Biochemist: The target is the ribosomal processing cysteine protease Prp: MKRSRSPKPARSPLLVLFQRQARDIVAFEVRGHAGFAPAGSDLVCAAVSALVLASAEGLKRHCAAHAVVLDSGERYQLTLPEGGGSAAQAVLKTMLTGLRAVGRAYPGYMRIRQARLLPTGSRERPKKRRSRAV

The starting minibinder is: QLPRITRAAFRELVELARTDPEEAARELERLARGSRDPEGWVDFDDPLAIILDIAEDAADGRSYEVPEEELRAAEDELAREGILDDR

Co-folded model of the target and the binder:
């Protein structure tokens, strides 16, 4: 029987990206593998999966939030195309808090990034004169 | 990739987020402007997003004091990523 070799852990942590508009989380994505242990027994990946799946279910069942999920096994992406209101934000921000705790417990196995959308065509804002009176 | 900042500058941003949340967000945006992608997204390492979290709490009238140990952990992570100047 030919078994595919488990991939050697590439030296790349599990990547989590949160996307924000103003103060709201509008999407997140999880990619890759932590490489803490082989697939199926990786405690970091298991903790991340539990947080993500519980949050996705909470958005759907408890927040009346329309969530679009794409899950390829290598990449999990959740988007709120219409936003979700304050309850959805509480769920997503709680998930972020939990992920941060996992990252502190297992340094180097996860990297979290935040992305903020700026308005299209943003440019340097007009500046007030520095010497203006108050 | 963001330009390097000093520990003092990071701590000034933390304090600015408490007192002037809109200005703190603008300062992070300014620091990140050169890393904006074609769709307008600007990325931050998550330890810098503590600034945004504090600003959001202040704007909502909440005052959660991030523990000093978490601020140090954020600084240490930024230093390991080459973003925080230890001088």
């Amino acid at each position: 029987m030919k078994r595919s070799r488990s991939p050697k852990p590439a030296r790349s942590p599990l990547l989590v990206l949160f996307q924000r508009q103003a103060r709201d989380i509008v999407a997140f994505e999880v990619r890759g593998h932590a490489g803490f242990a082989p697939a199926g027994s990786d405690l970091v990946c298991a903790a991340v999966s539990a947080l993500v799946l519980a949050s996705a279910e909470g958005l759907k069942r408890h927040c009346a939030a329309h969530a679009v999920v794409l899950d390829s096994g290598e990449r999990y992406q959740l988007t709120l195309p219409e936003g979700g209101g304050s309850a959805a934000q509480a769920v997503l921000k709680t998930m972020l808090t939990g992920l941060r705790a996992v990252g502190r417990a297992y340094p180097g196995y996860m990297r979290i990034r935040q992305a903020r959308l700026l308005p299209t065509g943003s440019r340097e804002r007009p500046k007030k004169r520095r010497s203006r009176a108050v | 990739q963001l330009p390097r900042i000093t520990r003092a500058a990071f701590r000034e941003l933390v304090e600015l987020a408490r007192t002037d949340p809109e200005e703190a967000a603008r300062e992070l945006e300014r620091l990140a402007r050169g890393s904006r992608d074609p769709e307008g997204w600007v990325d931050f390492d998550d330890p810098l997003a503590i600034i945004l979290d504090i600003a959001e709490d202040a704007a909502d009238g909440r005052s959660y004091e991030v523990p000093e140990e978490e601020l140090r952990a954020a600084e240490d992570e930024l230093a390991r990523e080459g973003i925080l100047d230890d001088r």

How does it sit?

Structural biologist: Nothing here has been made or tested, so structures and outcomes alike are computed. The binder's strand, G40 to D45, pairs backbone to backbone with the target around Q114 and R116. Acidic residues of its third helix face target R20, R23, K93 and R100. Each variant is compared with the reference, the best design so far.

Biochemist: Binder G40 makes a backbone hydrogen bond with target L118, while D46 contacts target R100, I112 and Q114. Could G40I+D46E weaken the interaction?

Structural biologist: Yes, the prediction is weaker, with no reliable pose. Isoleucine may crowd the strand's end, or the longer acid may misalign the contacts of D46.

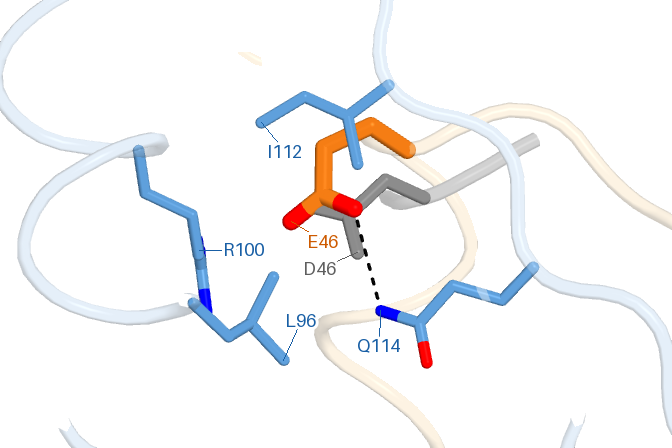
D46E near target R100, I112 and Q114, with the old side chain gray, the new one orange and target residues blue. Each close-up shows one of several predicted models, with close polar atoms joined by dashes; the description keeps to bonds found in a majority of the models.

Biochemist: E29 rests against target L118, and E81 pairs with target R111. Does E29I+E81M gain or lose affinity?

Structural biologist: It likely loses a great deal, and its placement is uncertain. Both changes remove negative charge, which plausibly suits this arginine-rich surface.

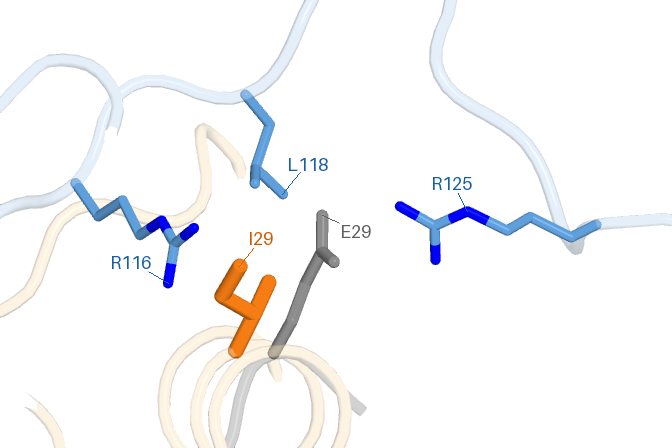
E29I near target R116, L118 and R125, with the variant overlaid on the earlier pose.

Biochemist: G40 bonds to target L118, and E56 touches target R23 and pairs with K93. Does G40A+E56N weaken or strengthen the grip?

Structural biologist: It is predicted to weaken it greatly, leaving no trustworthy pose. Asparagine cannot form the salt bridge, and position 40 may need glycine's flexibility.

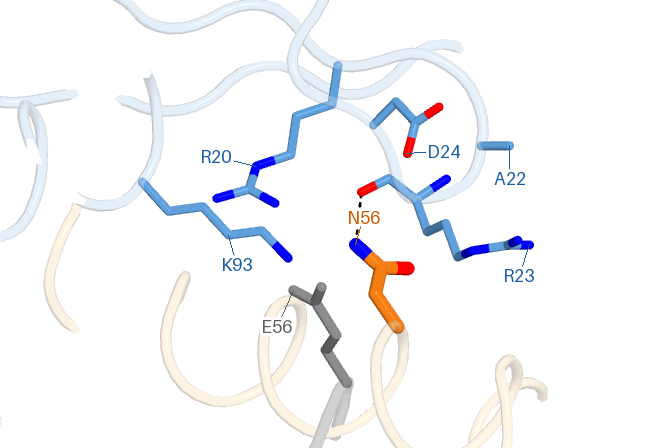
E56N near target R23 and K93.

Biochemist: D60 and E81 form salt bridges with target R23 and R111, respectively. Does binding drop with D60V+E81A?

Structural biologist: Yes, predicted binding drops, and the model settles on no clear arrangement. Neither replacement can balance an arginine's charge, which may explain it.

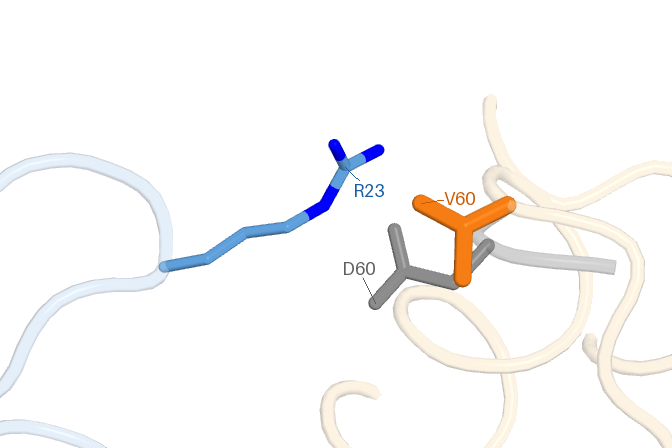
D60V beside target R23.

Biochemist: D53 pairs with target R20 and R100, and E56 with K93. Does D53S+E56D make a better or worse binder?

Structural biologist: A far worse one, by prediction, again without a dependable pose. One acid disappears and the other shortens, so the helix may engage the basic residues less well.

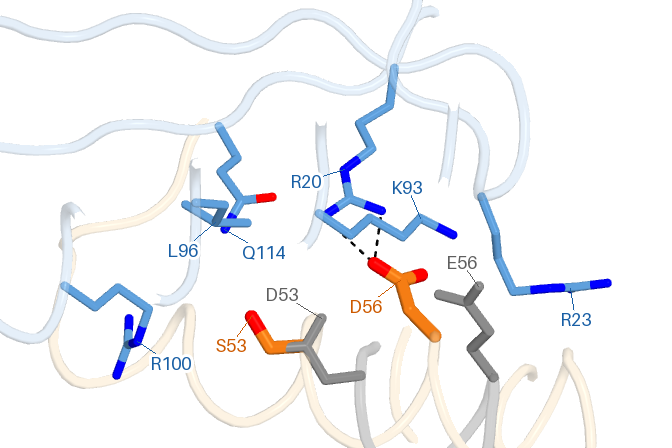
D53S+E56D near target R20, R23, K93 and R100.

Biochemist: V42 bonds to the backbone of target R116 and leans on L118, while D43 only grazes the target's strand. Could V42L+D43E weaken the interaction?

Structural biologist: Unlikely; it should strengthen it, and this becomes the reference. L42 keeps valine's contacts, while E43 forms a salt bridge with target R113 and lies against A115. The acid's extra reach is a plausible cause, though leucine may contribute.

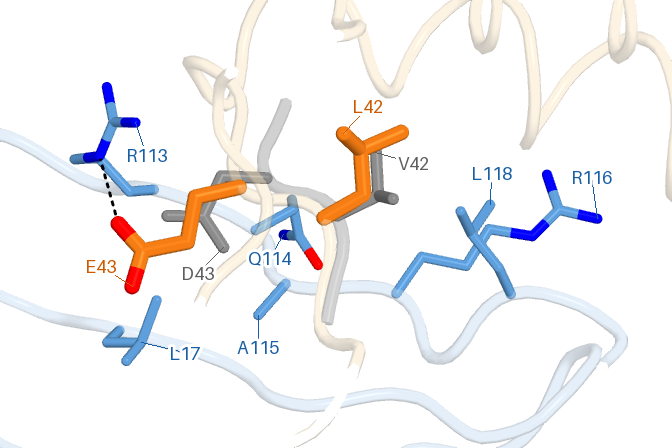
V42L+D43E beside target R113, A115, R116 and L118.

Biochemist: E39 brushes target L117 and R125, and D60 pairs with R23. Is E39F+D60F likely to gain or lose affinity?

Structural biologist: Likely to lose it. F39 hardly meets the target, F60 lies against R23 without the charge pairing, and binder E81 loses its packing against target R111. The rings seem a poor trade for acids.

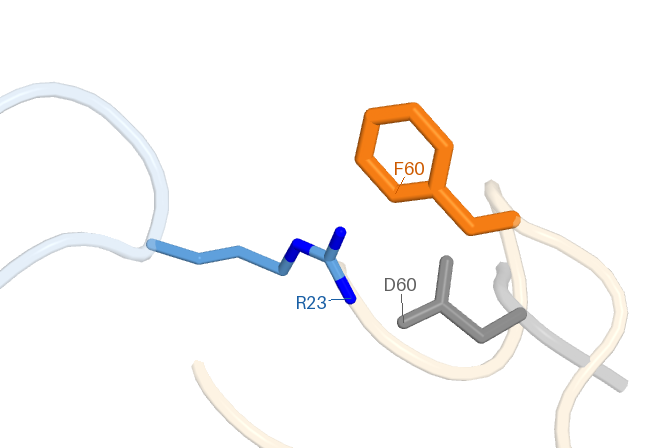
D60F beside target R23.

Biochemist: E15 has no stable target contact, and A59 just grazes target R23. What does E15R+A59L do to the grip?

Structural biologist: It strengthens the modelled grip, and both changes are carried forward. R15 stays clear of the target, but L59 and binder A25 now rest on target P119, although D53 loses its bridge to target R100. Covering the nonpolar proline ring probably helps, but A59L is not tried alone.

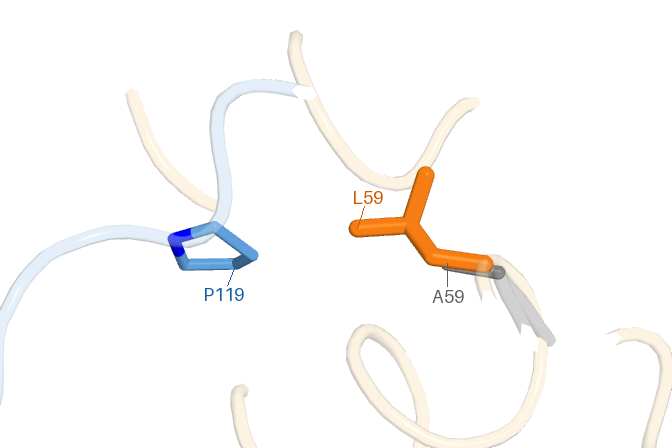
A59L beside target P119, with the old binder overlaid on the new pose.

Biochemist: F44 bonds to the backbone of target Q114 and lies against both Q114 and R116. D57 pairs with target R23. Does binding drop with F44W+D57N?

Structural biologist: Yes, it is expected to drop. W44 keeps the backbone bond and R116 contact but stops packing against Q114. N57 lets go, binder D60 pairs with R23 instead, and D45 loses target R111. Either the larger ring or the missing charge could be responsible.

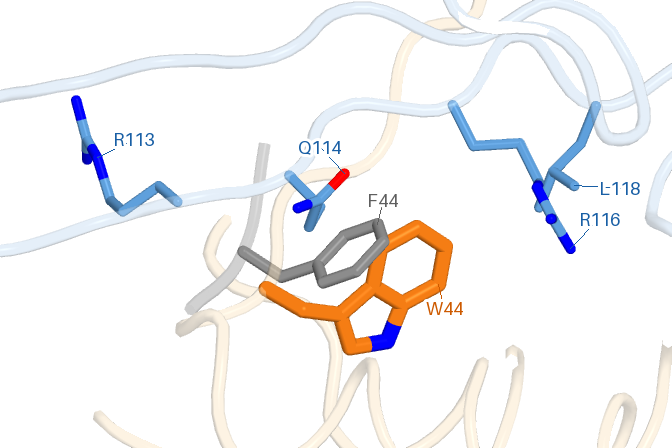
F44W near target Q114, R116 and L118.

Biochemist: In this reference, the binder's loop residue R36 makes no lasting target contact. Is R36I better or worse?

Structural biologist: Worse, according to the model. I36 reaches target L118, but the pose shifts, pulling binder A25 and L52 off target P119 and F44 off R116. The new hydrophobic contact apparently costs more than it brings.

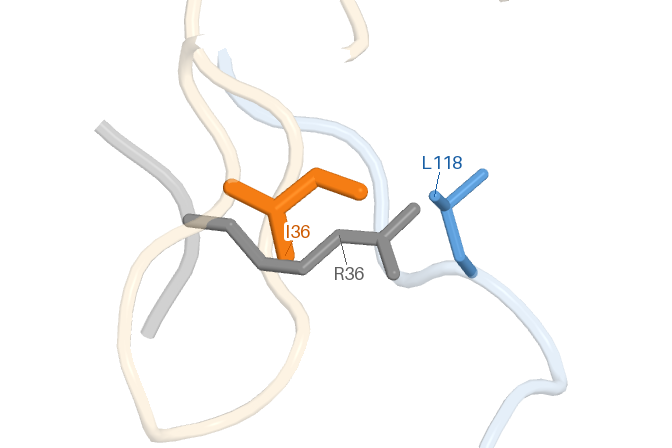
R36I beside target L118.

Biochemist: E22, on the second helix, lightly touches target T120 and G121. Could E22L weaken the interaction?

Structural biologist: Unlikely; predicted binding is stronger, and this is the new reference. L22 settles against target P119 and T120. As the only change, it earns the credit, probably because leucine suits this uncharged stretch of loop better than glutamate does.

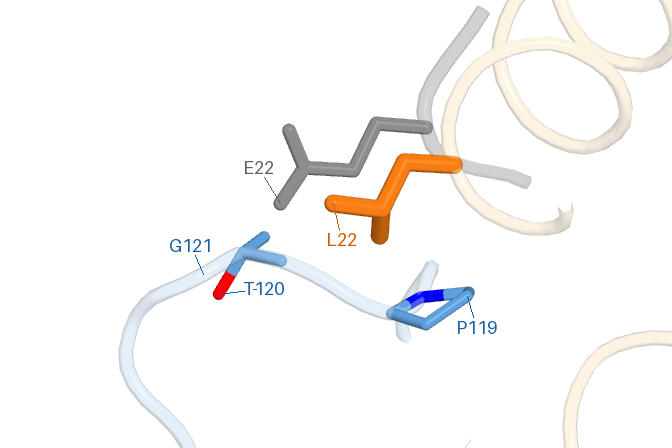
E22L beside target P119, T120 and G121.

Biochemist: A25 sits against target P119. Does A25I gain or lose affinity?

Structural biologist: It is predicted to lose a lot. I25 merely brushes target R116, and binder L22 loses P119 and T120. New salt bridges elsewhere do not compensate. The proline seems to need the room that alanine leaves.

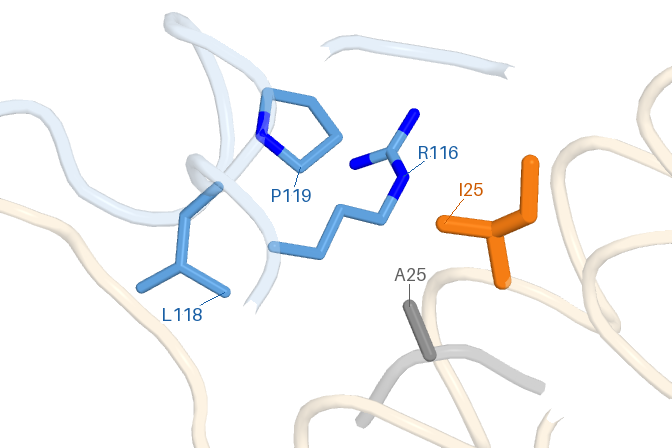
A25I near target R116, L118 and P119.

Biochemist: E12 has no consistent target contact, and E56 now rests on target A22. Does E12R+E56D weaken or strengthen the grip?

Structural biologist: It weakens the computed grip sharply. R12 makes no steady contact either. D56 touches target R23 and pairs with R116, while binder D53 gives up both for target R20. The shorter acid may disturb this network, though an indirect effect of R12 remains possible.

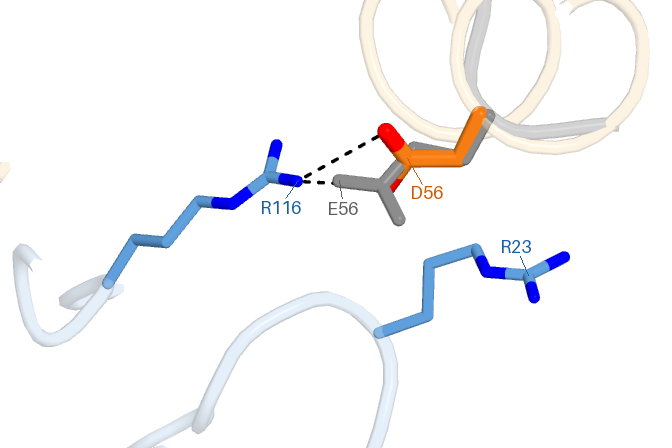
E56D near target R23 and R116, with the old binder overlaid on the new pose.

Biochemist: E29 touches target L118, and W41 spreads across target Q19, R20, A115, R116 and L117. Does binding drop with E29D+W41E?

Structural biologist: Yes, predicted binding drops steeply. D29 pairs with R116, E41 keeps only A115 and L117, and the pose moves, taking binder L22 and A25 off target P119. An acid probably cannot replace tryptophan's broad surface, even among arginines, though E29D may share the blame.

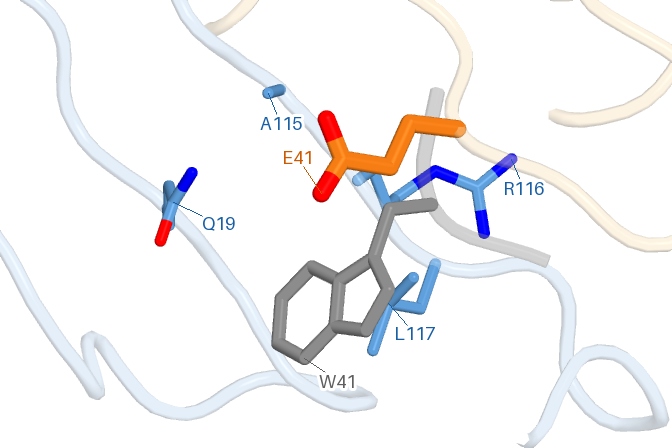
W41E near target Q19, A115, R116 and L117, with the old binder overlaid on the new pose.

Biochemist: With E29 on target L118 and E56 on target A22, does E29D+E56D make a better or worse binder?

Structural biologist: A worse one in the prediction. D29 pairs with target R116, and D56 with R23 and K93, but the binder shifts and L22 and A25 leave target P119. The added salt bridges apparently cannot make up for that packing.

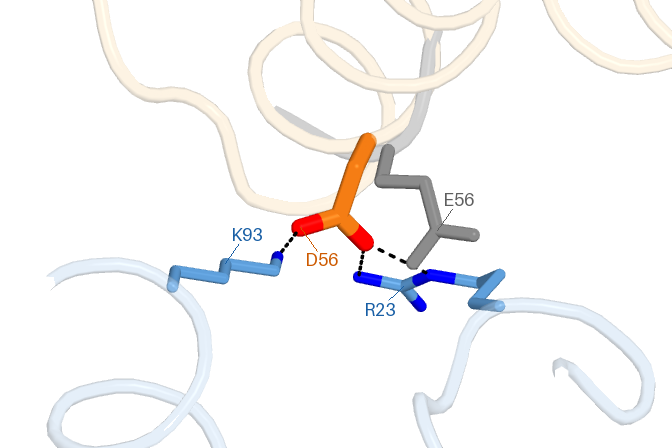
E56D near target R23 and K93, with the old binder overlaid on the new pose.

Biochemist: A49 touches target Q114, and L52 lies against target R116 and L118. Could A49W+L52W weaken the interaction?

Structural biologist: Yes, it likely weakens it greatly. W49 contacts target R20, Q114 and R116, and W52 trades L118 for V134. The pose changes, and binder L22 and A25 lose the target's loop. The rings may be too bulky for the original fit.

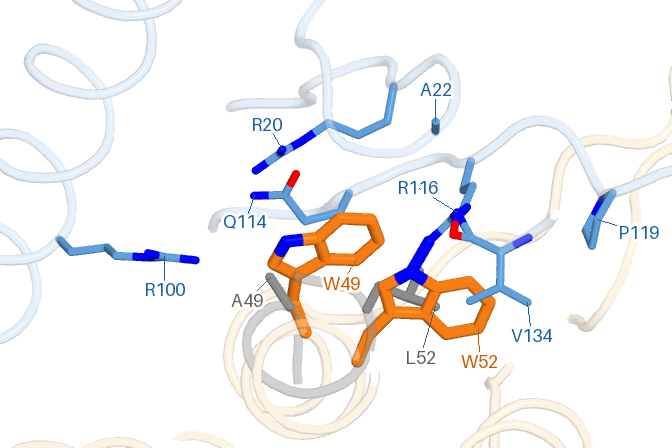
A49W+L52W near target R20, Q114, R116 and V134.

Biochemist: L52 touches target R116 and L118, and D53 pairs with target R23 and R116. Does L52M+D53E gain or lose affinity?

Structural biologist: A large loss is expected. M52 keeps only R116, E53 switches to target R100, and binder L22 and A25 again leave target P119. Although the chemistry is similar, side-chain shape and length seem to matter here.

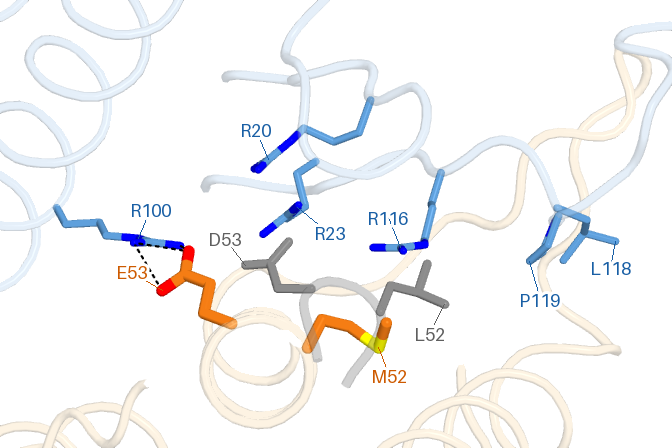
L52M+D53E near target R23, R100, R116 and L118.

Biochemist: Which design is best overall?

Structural biologist: The one carrying E15R+E22L+V42L+D43E+A59L, which has a confidently modelled interface and is predicted to bind far better than the start: QLPRITRAAFRELVRLARTDPLEAARELERLARGSRDPEGWLEFDDPLAIILDIAEDALDGRSYEVPEEELRAAEDELAREGILDDR

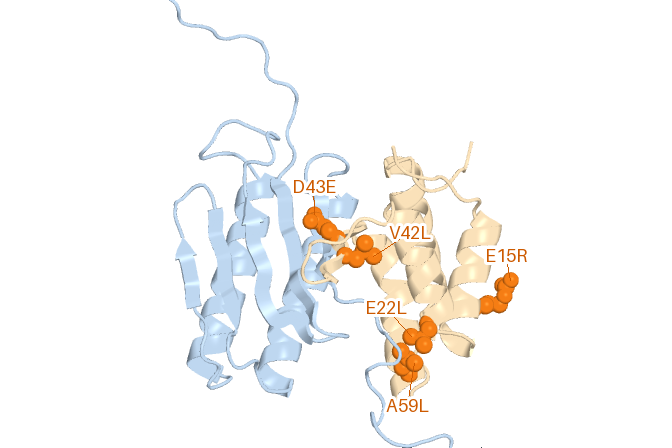
The final complex, with the target pale blue, the binder pale orange and side chains that differ from the start as orange spheres.

Biochemist: What does this target want from a binder?

Structural biologist: The predictions favor backbone pairing from binder L42, F44 and D46 to target R116, Q114 and I112, with the broad ring of W41 lying across the target's strands. They favor nonpolar cover for target L118 and P119, from leucines at binder positions 22, 42, 52 and 59 and a small alanine at 25. Acids should face the arginines: E43 and D45 toward target R113, D46 toward R100, and D53 and D57 toward R23.

They disfavor bulk at binder position 25 and isoleucine at 36. Paired changes also caution against replacing G40, W41 or L52, shortening E29 or E56, and removing interface acids, though individual effects remain unresolved. Above all, they argue against gaining a contact at the cost of the packing around target P119.